The target is a bacterial transcriptional regulator of the Rrf2 family: MFRLSKQADYAIQLLHRLSSLDKNKALSLRTFSDESNISFLFLQRIARELKQAKMIESKQGVQGGYFLIKKYADISLMDVIKAIDKPVFAPCVIDEKTCKLIHTCTTKAGIERVQKKMIALLKATPIAGLTS

The starting binder is an antibody Fv: VH: DVQLQESGPSLVKPSQTLSLTCSVTGDSDPVHQWSWIRKFPGNRLEYMGYVDRKGKTEYNPSLKSRISITRDTSKNQYYLDLNSVTTEDTATYYCANGYLDYWGQGTLVTVSA VL: DIVLTQSPATLSVTPGNSVSLSCRASQSVGKRLHWYQQKSHESPRLLIKYAYVRESGIPSRFRGRGRGTRFRLSINSVETEDFGMYFCQQDNKNPETFGGGTKLEIK

A model of the two together, with the target as the first chain:
Amino acid sequence: MFRLSKQADYAIQLLHRLSSLDKNKALSLRTFSDESNISFLFLQRIARELKQAKMIESKQGVQGGYFLIKKYADISLMDVIKAIDKPVFAPCVIDEKTCKLIHTCTTKAGIERVQKKMIALLKATPIAGLTS
Amino acid sequence: DVQLQESGPSLVKPSQTLSLTCSVTGDSDPVHQWSWIRKFPGNRLEYMGYVDRKGKTEYNPSLKSRISITRDTSKNQYYLDLNSVTTEDTATYYCANGYLDYWGQGTLVTVSA
Amino acid sequence: DIVLTQSPATLSVTPGNSVSLSCRASQSVGKRLHWYQQKSHESPRLLIKYAYVRESGIPSRFRGRGRGTRFRLSINSVETEDFGMYFCQQDNKNPETFGGGTKLEIK
């Protein structure tokens, strides 16, 4: 069964909450921590990663407020997983040196096709659809 | 994918109300706010205000006493009313979403006797 | 109101050369400064949002920089389709305001 990491799930919750802000407003992580009961330390880490991925930005002159810079509807599940979990979709679990003894690693092409399909599905899945 | 189209009169007499309609087509789920902007002769742009998905409005203070932005979500239409116009209200009027990344084509409204 | 002052008012350039357009805010807007292009008989087109983020479909030759009160739009290797008006806009404080524009024209 596919499972999101806890941090990816919290990132989606933060992004969803930011999507409800009025146009010129920002949300402090302290406020969201109080609303959600998610640890402030986790939220600081999550916000740093989402900012590095250019999904959110901070507002100067207020104590650590954040707002979306990518439209919520345009954020895919792949965007979040990539930013938070930084996955490496390994093409093969079989050591390439071991594969020499079994011919060429003919399963590598098949595994890469499956990986490409999984990535495409995640890219085509907007997080906005998960919260409806 | 969102398209906006302004419609309304091209000529309005001073002291009357300028009324324009913005018709929105396409998937508008990410569009939660609808804005009106006008461009005066001489290339000066002025942000007029917006209405959001809950009907909340925020107007440019310079227009606050004269402007009304309303919506009809069943028709997917958004309206600008500007009362007591003068020749200084002659401009090209645009509707746009709240992010200002989707704009209508604009409609020129001339205010003259 | 936050006044946005764009300079120069007109910039003549030969295609292939690079240019830099300036936008100065009368007070800090943080990173809430956006750039638009408007060609004759067209609506404004968003190029750069939040000072540095290119809108989808905008060529990489367009780059935005700045924060606070001083911002620049750079166009590397200007192409013939780049000629037109360029506006900056802030949405940090109500009312939102636009700059007076820079006309980019062929030399």

The site comprises target strand residues E57 to K59, F67 and L68, loop residues including L21 to A26, K54, I69 and K71, and helical S19 and A73. Binder residues are marked HC (heavy chain) or LC (light chain) and numbered sequentially along each chain; unmarked residues belong to the target. All structures and binding effects described here are computed, not measured.

Round 1 tests HC P30Y+Q33D and LC G30D, all in the first CDRs, and is predicted to impair binding. Beforehand, HC P30 rests against A73, HC Q33 grazes K23, and LC G30 has no stable partner. The variant cannot be placed reliably on the target, so contacts do not explain the result, and the starting design stays.

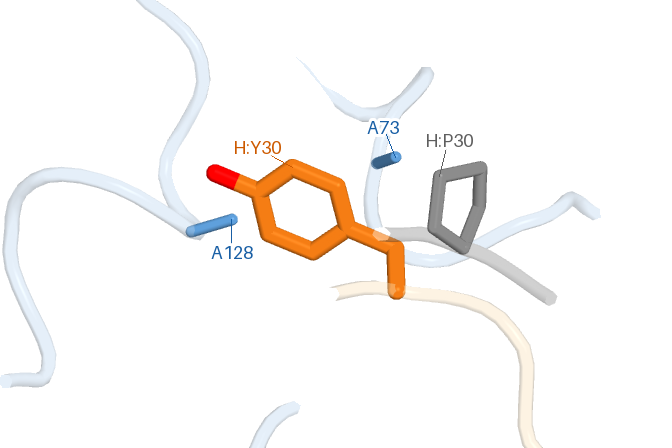
HC P30Y beside target A73 and A128, with the old side chain gray, the new one orange and target residues blue. The close-ups each come from a single predicted structure, whose polar contacts are dashed; the text follows the consensus of the predictions, so the two can differ.

In round 2, LC G30S+R32L+Y50F+Y52H is computed to be unfavorable and is dropped. In the starting design, LC R32 hydrogen-bonds to the K23 backbone and lies against N24 and F67. In CDR-L2, LC Y50 covers F67 and I69, while LC Y52 touches K54 and hydrogen-bonds to E57. Removing several polar groups at once may be the cost, but the variant has no dependable pose to inspect.

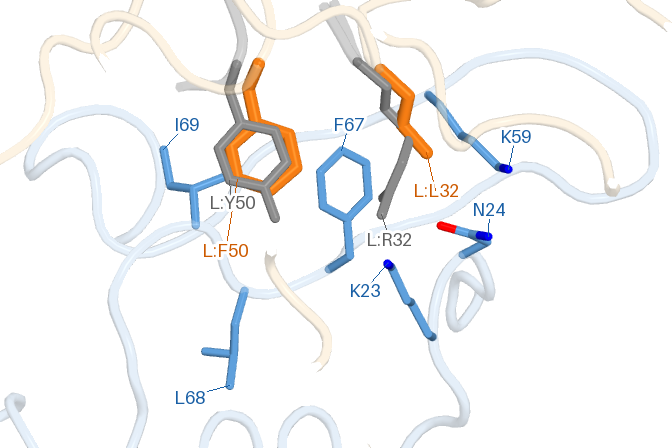
LC R32L and Y50F with target K23, N24, K59, F67, L68 and I69.

Round 3 makes one replacement in CDR-L3, LC N92D, which is predicted to improve binding. The asparagine only brushes K59, whereas the aspartate forms a salt bridge with it. HC Y47 also gains a hydrogen bond to K23. The likely benefit is a negative charge placed beside a lysine with almost no change in shape. This becomes the best design so far.

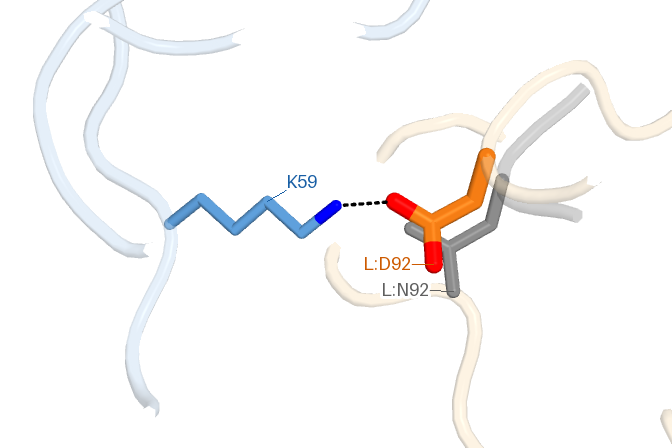
LC N92D beside target K59.

LC K31Y+D91G+N94L, in round 4, is computed to be favorable and is carried forward. In CDR-L1, LC Y31 lies against E57 as the lysine did, but gives up the salt bridge. LC 91 and 94 touch the target loop around N24 only lightly, before and after. Meanwhile LC R32 gains hydrogen bonds to the backbone of N24 and K25, although it also approaches the like charge of K59. Better seating of this arginine may outweigh the lost ion pair, but no single replacement can be credited.

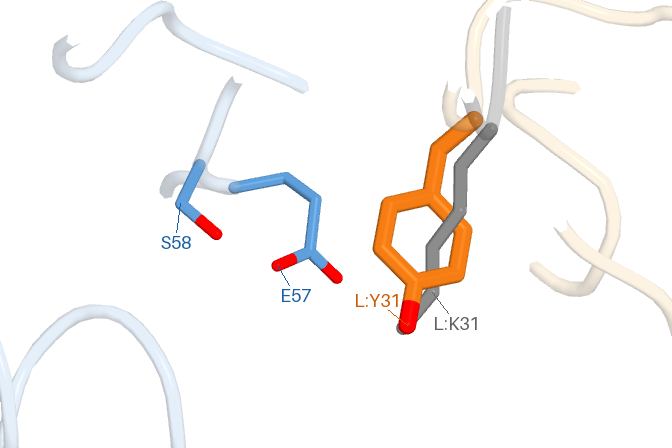
LC K31Y with target E57 and S58.

Round 5 introduces LC G30D+E96D, predicted to improve binding. Where glycine had no steady partner, LC D30 rests on K59 and hydrogen-bonds to the Q60 backbone. In CDR-L3, the shorter LC D96 preserves the salt bridge with K23. LC R67 now reaches Q60 and the S58 backbone, and LC R32 touches K25, while HC Y47 and G98 lose their hydrogen bonds to K23. Both replacements are kept. LC G30D was also part of round 1, a reminder that a group's outcome is no verdict on each member.

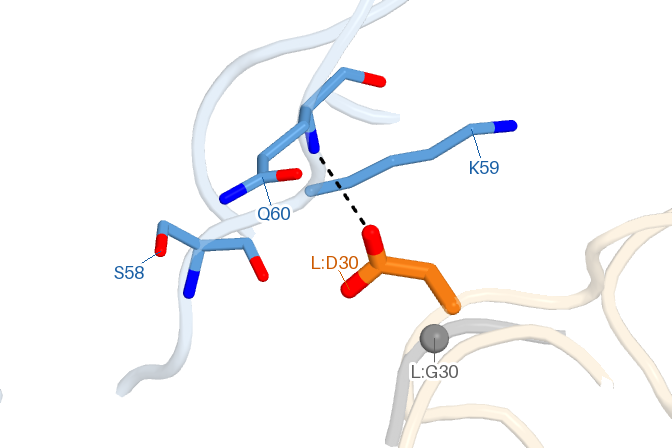
LC G30D with target S58, K59 and Q60.

For round 6, the single replacement LC D30T is computed to be unfavorable. Threonine still lies against K59 but makes no hydrogen bond to Q60. The LC R67 contacts and the contact of LC R32 with K25 disappear, though HC Y47 now touches K23. The branched side chain may be poorly arranged to bond with the target backbone here. Aspartate stays.

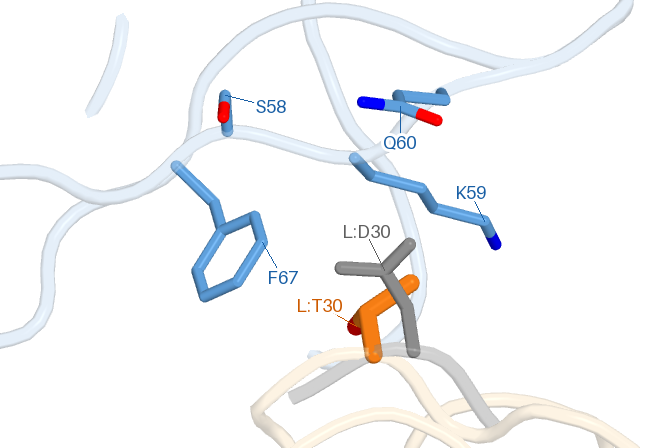
LC D30T with target S58, K59, Q60 and F67.

Round 7 pairs HC Q33E+G98A and is predicted to improve binding. HC 33 loses its faint contact with K23, and HC 98, in CDR-H3, still only grazes that lysine. Neighboring HC Y99 trades K71 for K23, and LC R32 leaves K25. Alanine may stiffen the loop, and glutamate may suit the lysine-rich surface at a distance, but the contacts offer no clear explanation. The pair joins the best design so far.

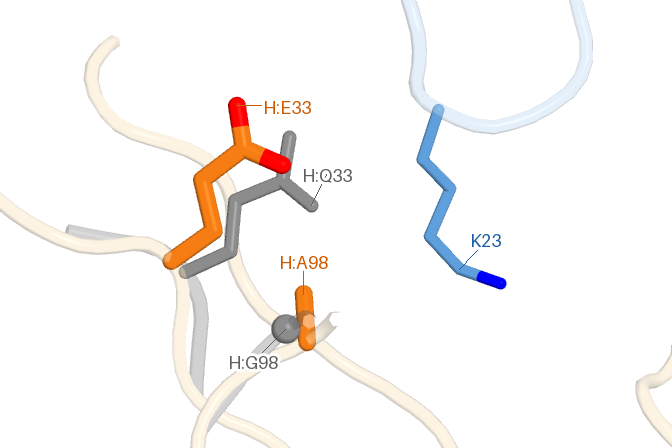
HC G98A and Q33E with target K23.

In round 8, LC Y50R is predicted to impair binding severely. The tyrosine ring covers F67 and I69, whereas the arginine variant finds no reliable pose. A flexible, charged side chain is probably a poor substitute for a ring on this hydrophobic patch, so tyrosine is retained.

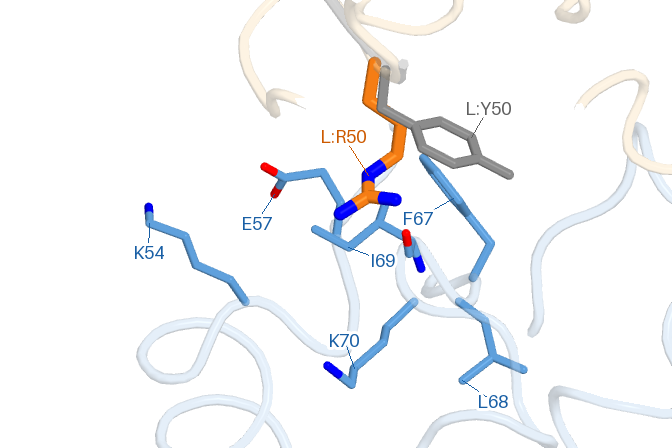
LC Y50R, laid onto the earlier design's pose, with target K54, E57, F67, L68, I69 and K70.

Round 9 combines HC H32N+D52N with LC D30S+R54L, and the set is computed to be favorable. In CDR-H2, HC N52 removes a negative charge from beside D22, plausibly easing repulsion. LC S30 stays against K59 and hydrogen-bonds to the backbone of S58 instead of Q60. HC 32 and LC 54 have no stable target contact in either form. LC R32 regains its bond to the K23 backbone and LC Y52 settles against E57, while LC R67 loses its contacts. All four replacements are adopted, their separate contributions unknown.

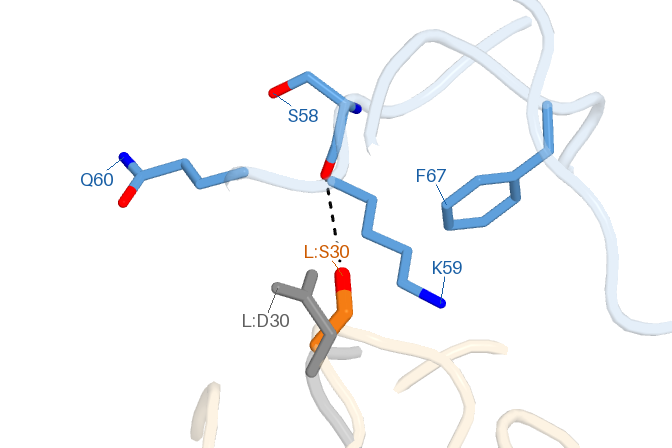
LC D30S with target S58, K59, Q60 and F67.

The framework replacement LC K49F, in round 10, is computed to be strongly unfavorable and is discarded. The lysine scarcely meets I69; phenylalanine instead lies against K71, which also gains a salt bridge from LC E55. However, LC S30 loses its bond to S58, LC R32 its bond to K23, and LC Y52 its packing against E57. The bulky ring seems to gain local contact by unseating the light-chain loops.

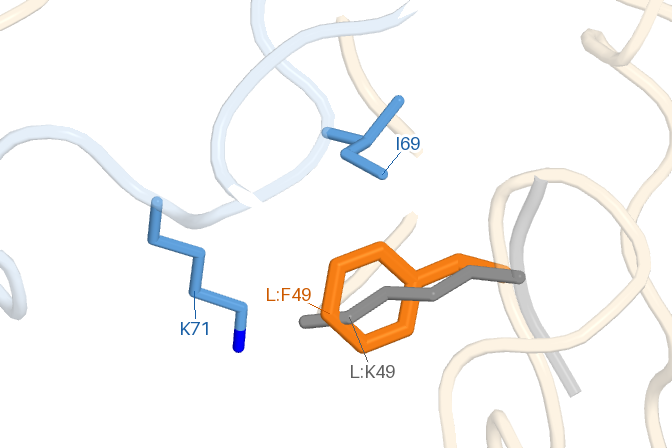
LC K49F with target I69 and K71.

Round 11 tries LC S30Q+Y50L, predicted to impair binding greatly. It removes both the serine that bonds to S58 and the ring over F67 and I69, and no trustworthy pose emerges. Glutamine may be too long, or leucine a poor match for the patch. Neither is kept.

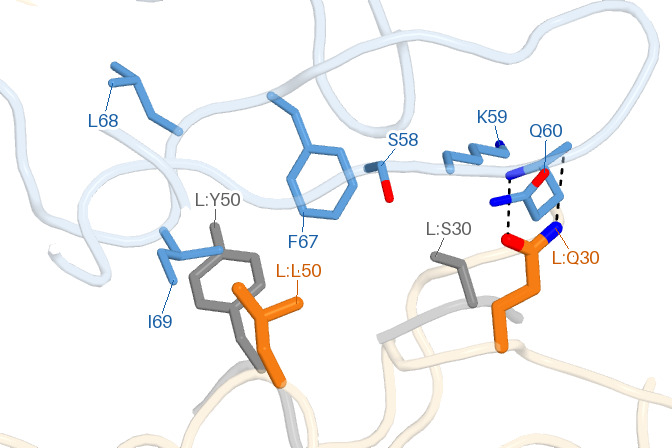
LC S30Q and Y50L with target S58, K59, Q60, F67, L68 and I69.

HC N52T and LC S30F+K49E+D96L make up round 12, which is computed to be highly unfavorable and is set aside. HC N52 and LC K49 had only marginal contacts, with D22 and I69. Hydrophobic side chains at LC 30 and 96, however, cannot reproduce the hydrogen bond to S58 or the salt bridge with K23. These losses are plausible causes, though the pose is too uncertain to tell.

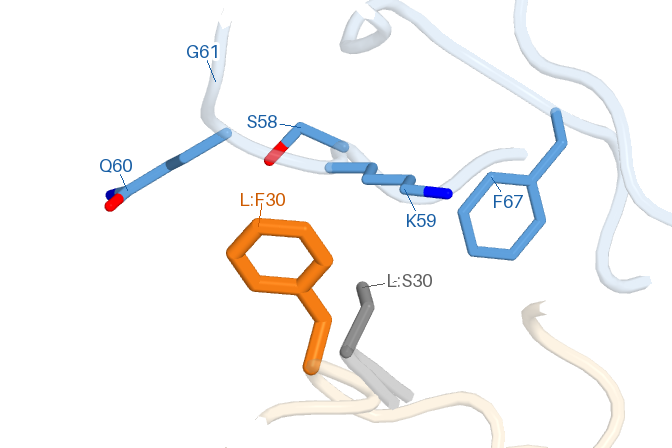
LC S30F, laid onto the earlier design's pose, with target S58, K59, Q60, G61 and F67.

In round 13, LC Y50F+G91I is predicted to impair binding sharply. Phenylalanine still covers F67 and I69, and isoleucine, like glycine, only skims K23 and N24. Elsewhere, HC Y99 returns from K23 to K71, HC Y47 bonds to K23, LC R32 moves away from K59, and LC Y52 no longer packs against E57. These shifts do not readily account for so large a change, which could reflect the missing hydroxyl or the added bulk at LC 91. The best design so far stands.

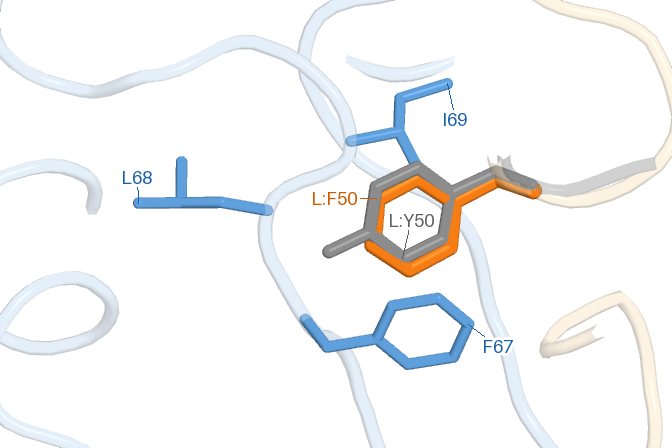
LC Y50F with target F67, L68 and I69.

Round 14 tests HC D101G and LC Y52R, together computed to be very unfavorable. Glycine abolishes the CDR-H3 salt bridge with K71. Arginine forms a salt bridge with E57 in place of the tyrosine's hydrogen bond and packing. HC P30 and L100 gain contact with A73 and K71, respectively, but HC R53 and LC R32 lose their bonds to the backbone of S19 and K23. The new ion pair apparently cannot offset the losses, and both replacements are rejected.

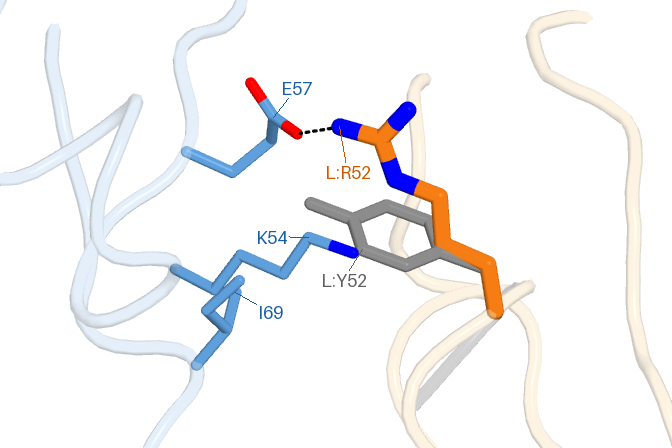
LC Y52R with target K54, E57 and I69.

The best design overall comes from round 9. It carries HC H32N+Q33E+D52N+G98A and LC G30S+K31Y+R54L+D91G+N92D+N94L+E96D, has a confidently modelled interface, and is predicted to bind far better than the start.

Its sequence is: VH: DVQLQESGPSLVKPSQTLSLTCSVTGDSDPVNEWSWIRKFPGNRLEYMGYVNRKGKTEYNPSLKSRISITRDTSKNQYYLDLNSVTTEDTATYYCANAYLDYWGQGTLVTVSA VL: DIVLTQSPATLSVTPGNSVSLSCRASQSVSYRLHWYQQKSHESPRLLIKYAYVLESGIPSRFRGRGRGTRFRLSINSVETEDFGMYFCQQGDKLPDTFGGGTKLEIK

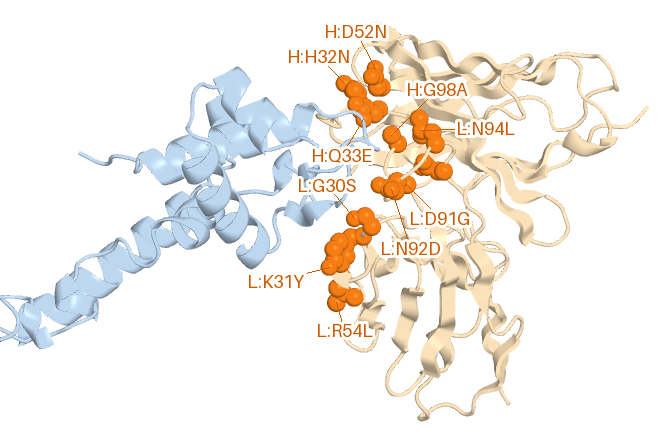
The whole final complex, with the target pale blue, the binder pale orange and side chains that differ from the start as orange spheres.

For this target, the predictions favor acidic side chains facing its lysines: LC D92 at K59, LC D96 at K23 and HC D101 at K71. Only the first is supported by an isolated replacement. They also favor tyrosines, with LC Y50 over F67 and I69, LC Y31 and Y52 against E57, and HC Y50 and Y99 against K23. The target backbone supplies further anchors, bonding to LC R32 along K23 to K25, to HC R53 at S19, and to a small polar residue at LC 30, either serine or aspartate.

The predictions argue against arginine at LC 50, phenylalanine at LC 49 and threonine in place of aspartate at LC 30. Evidence from combined replacements also cautions against an acid beside D22, bulk at LC 30 or 91, and loss of the acids facing K23 and K71. A new contact appears worthwhile only when the interface as a whole stays well seated.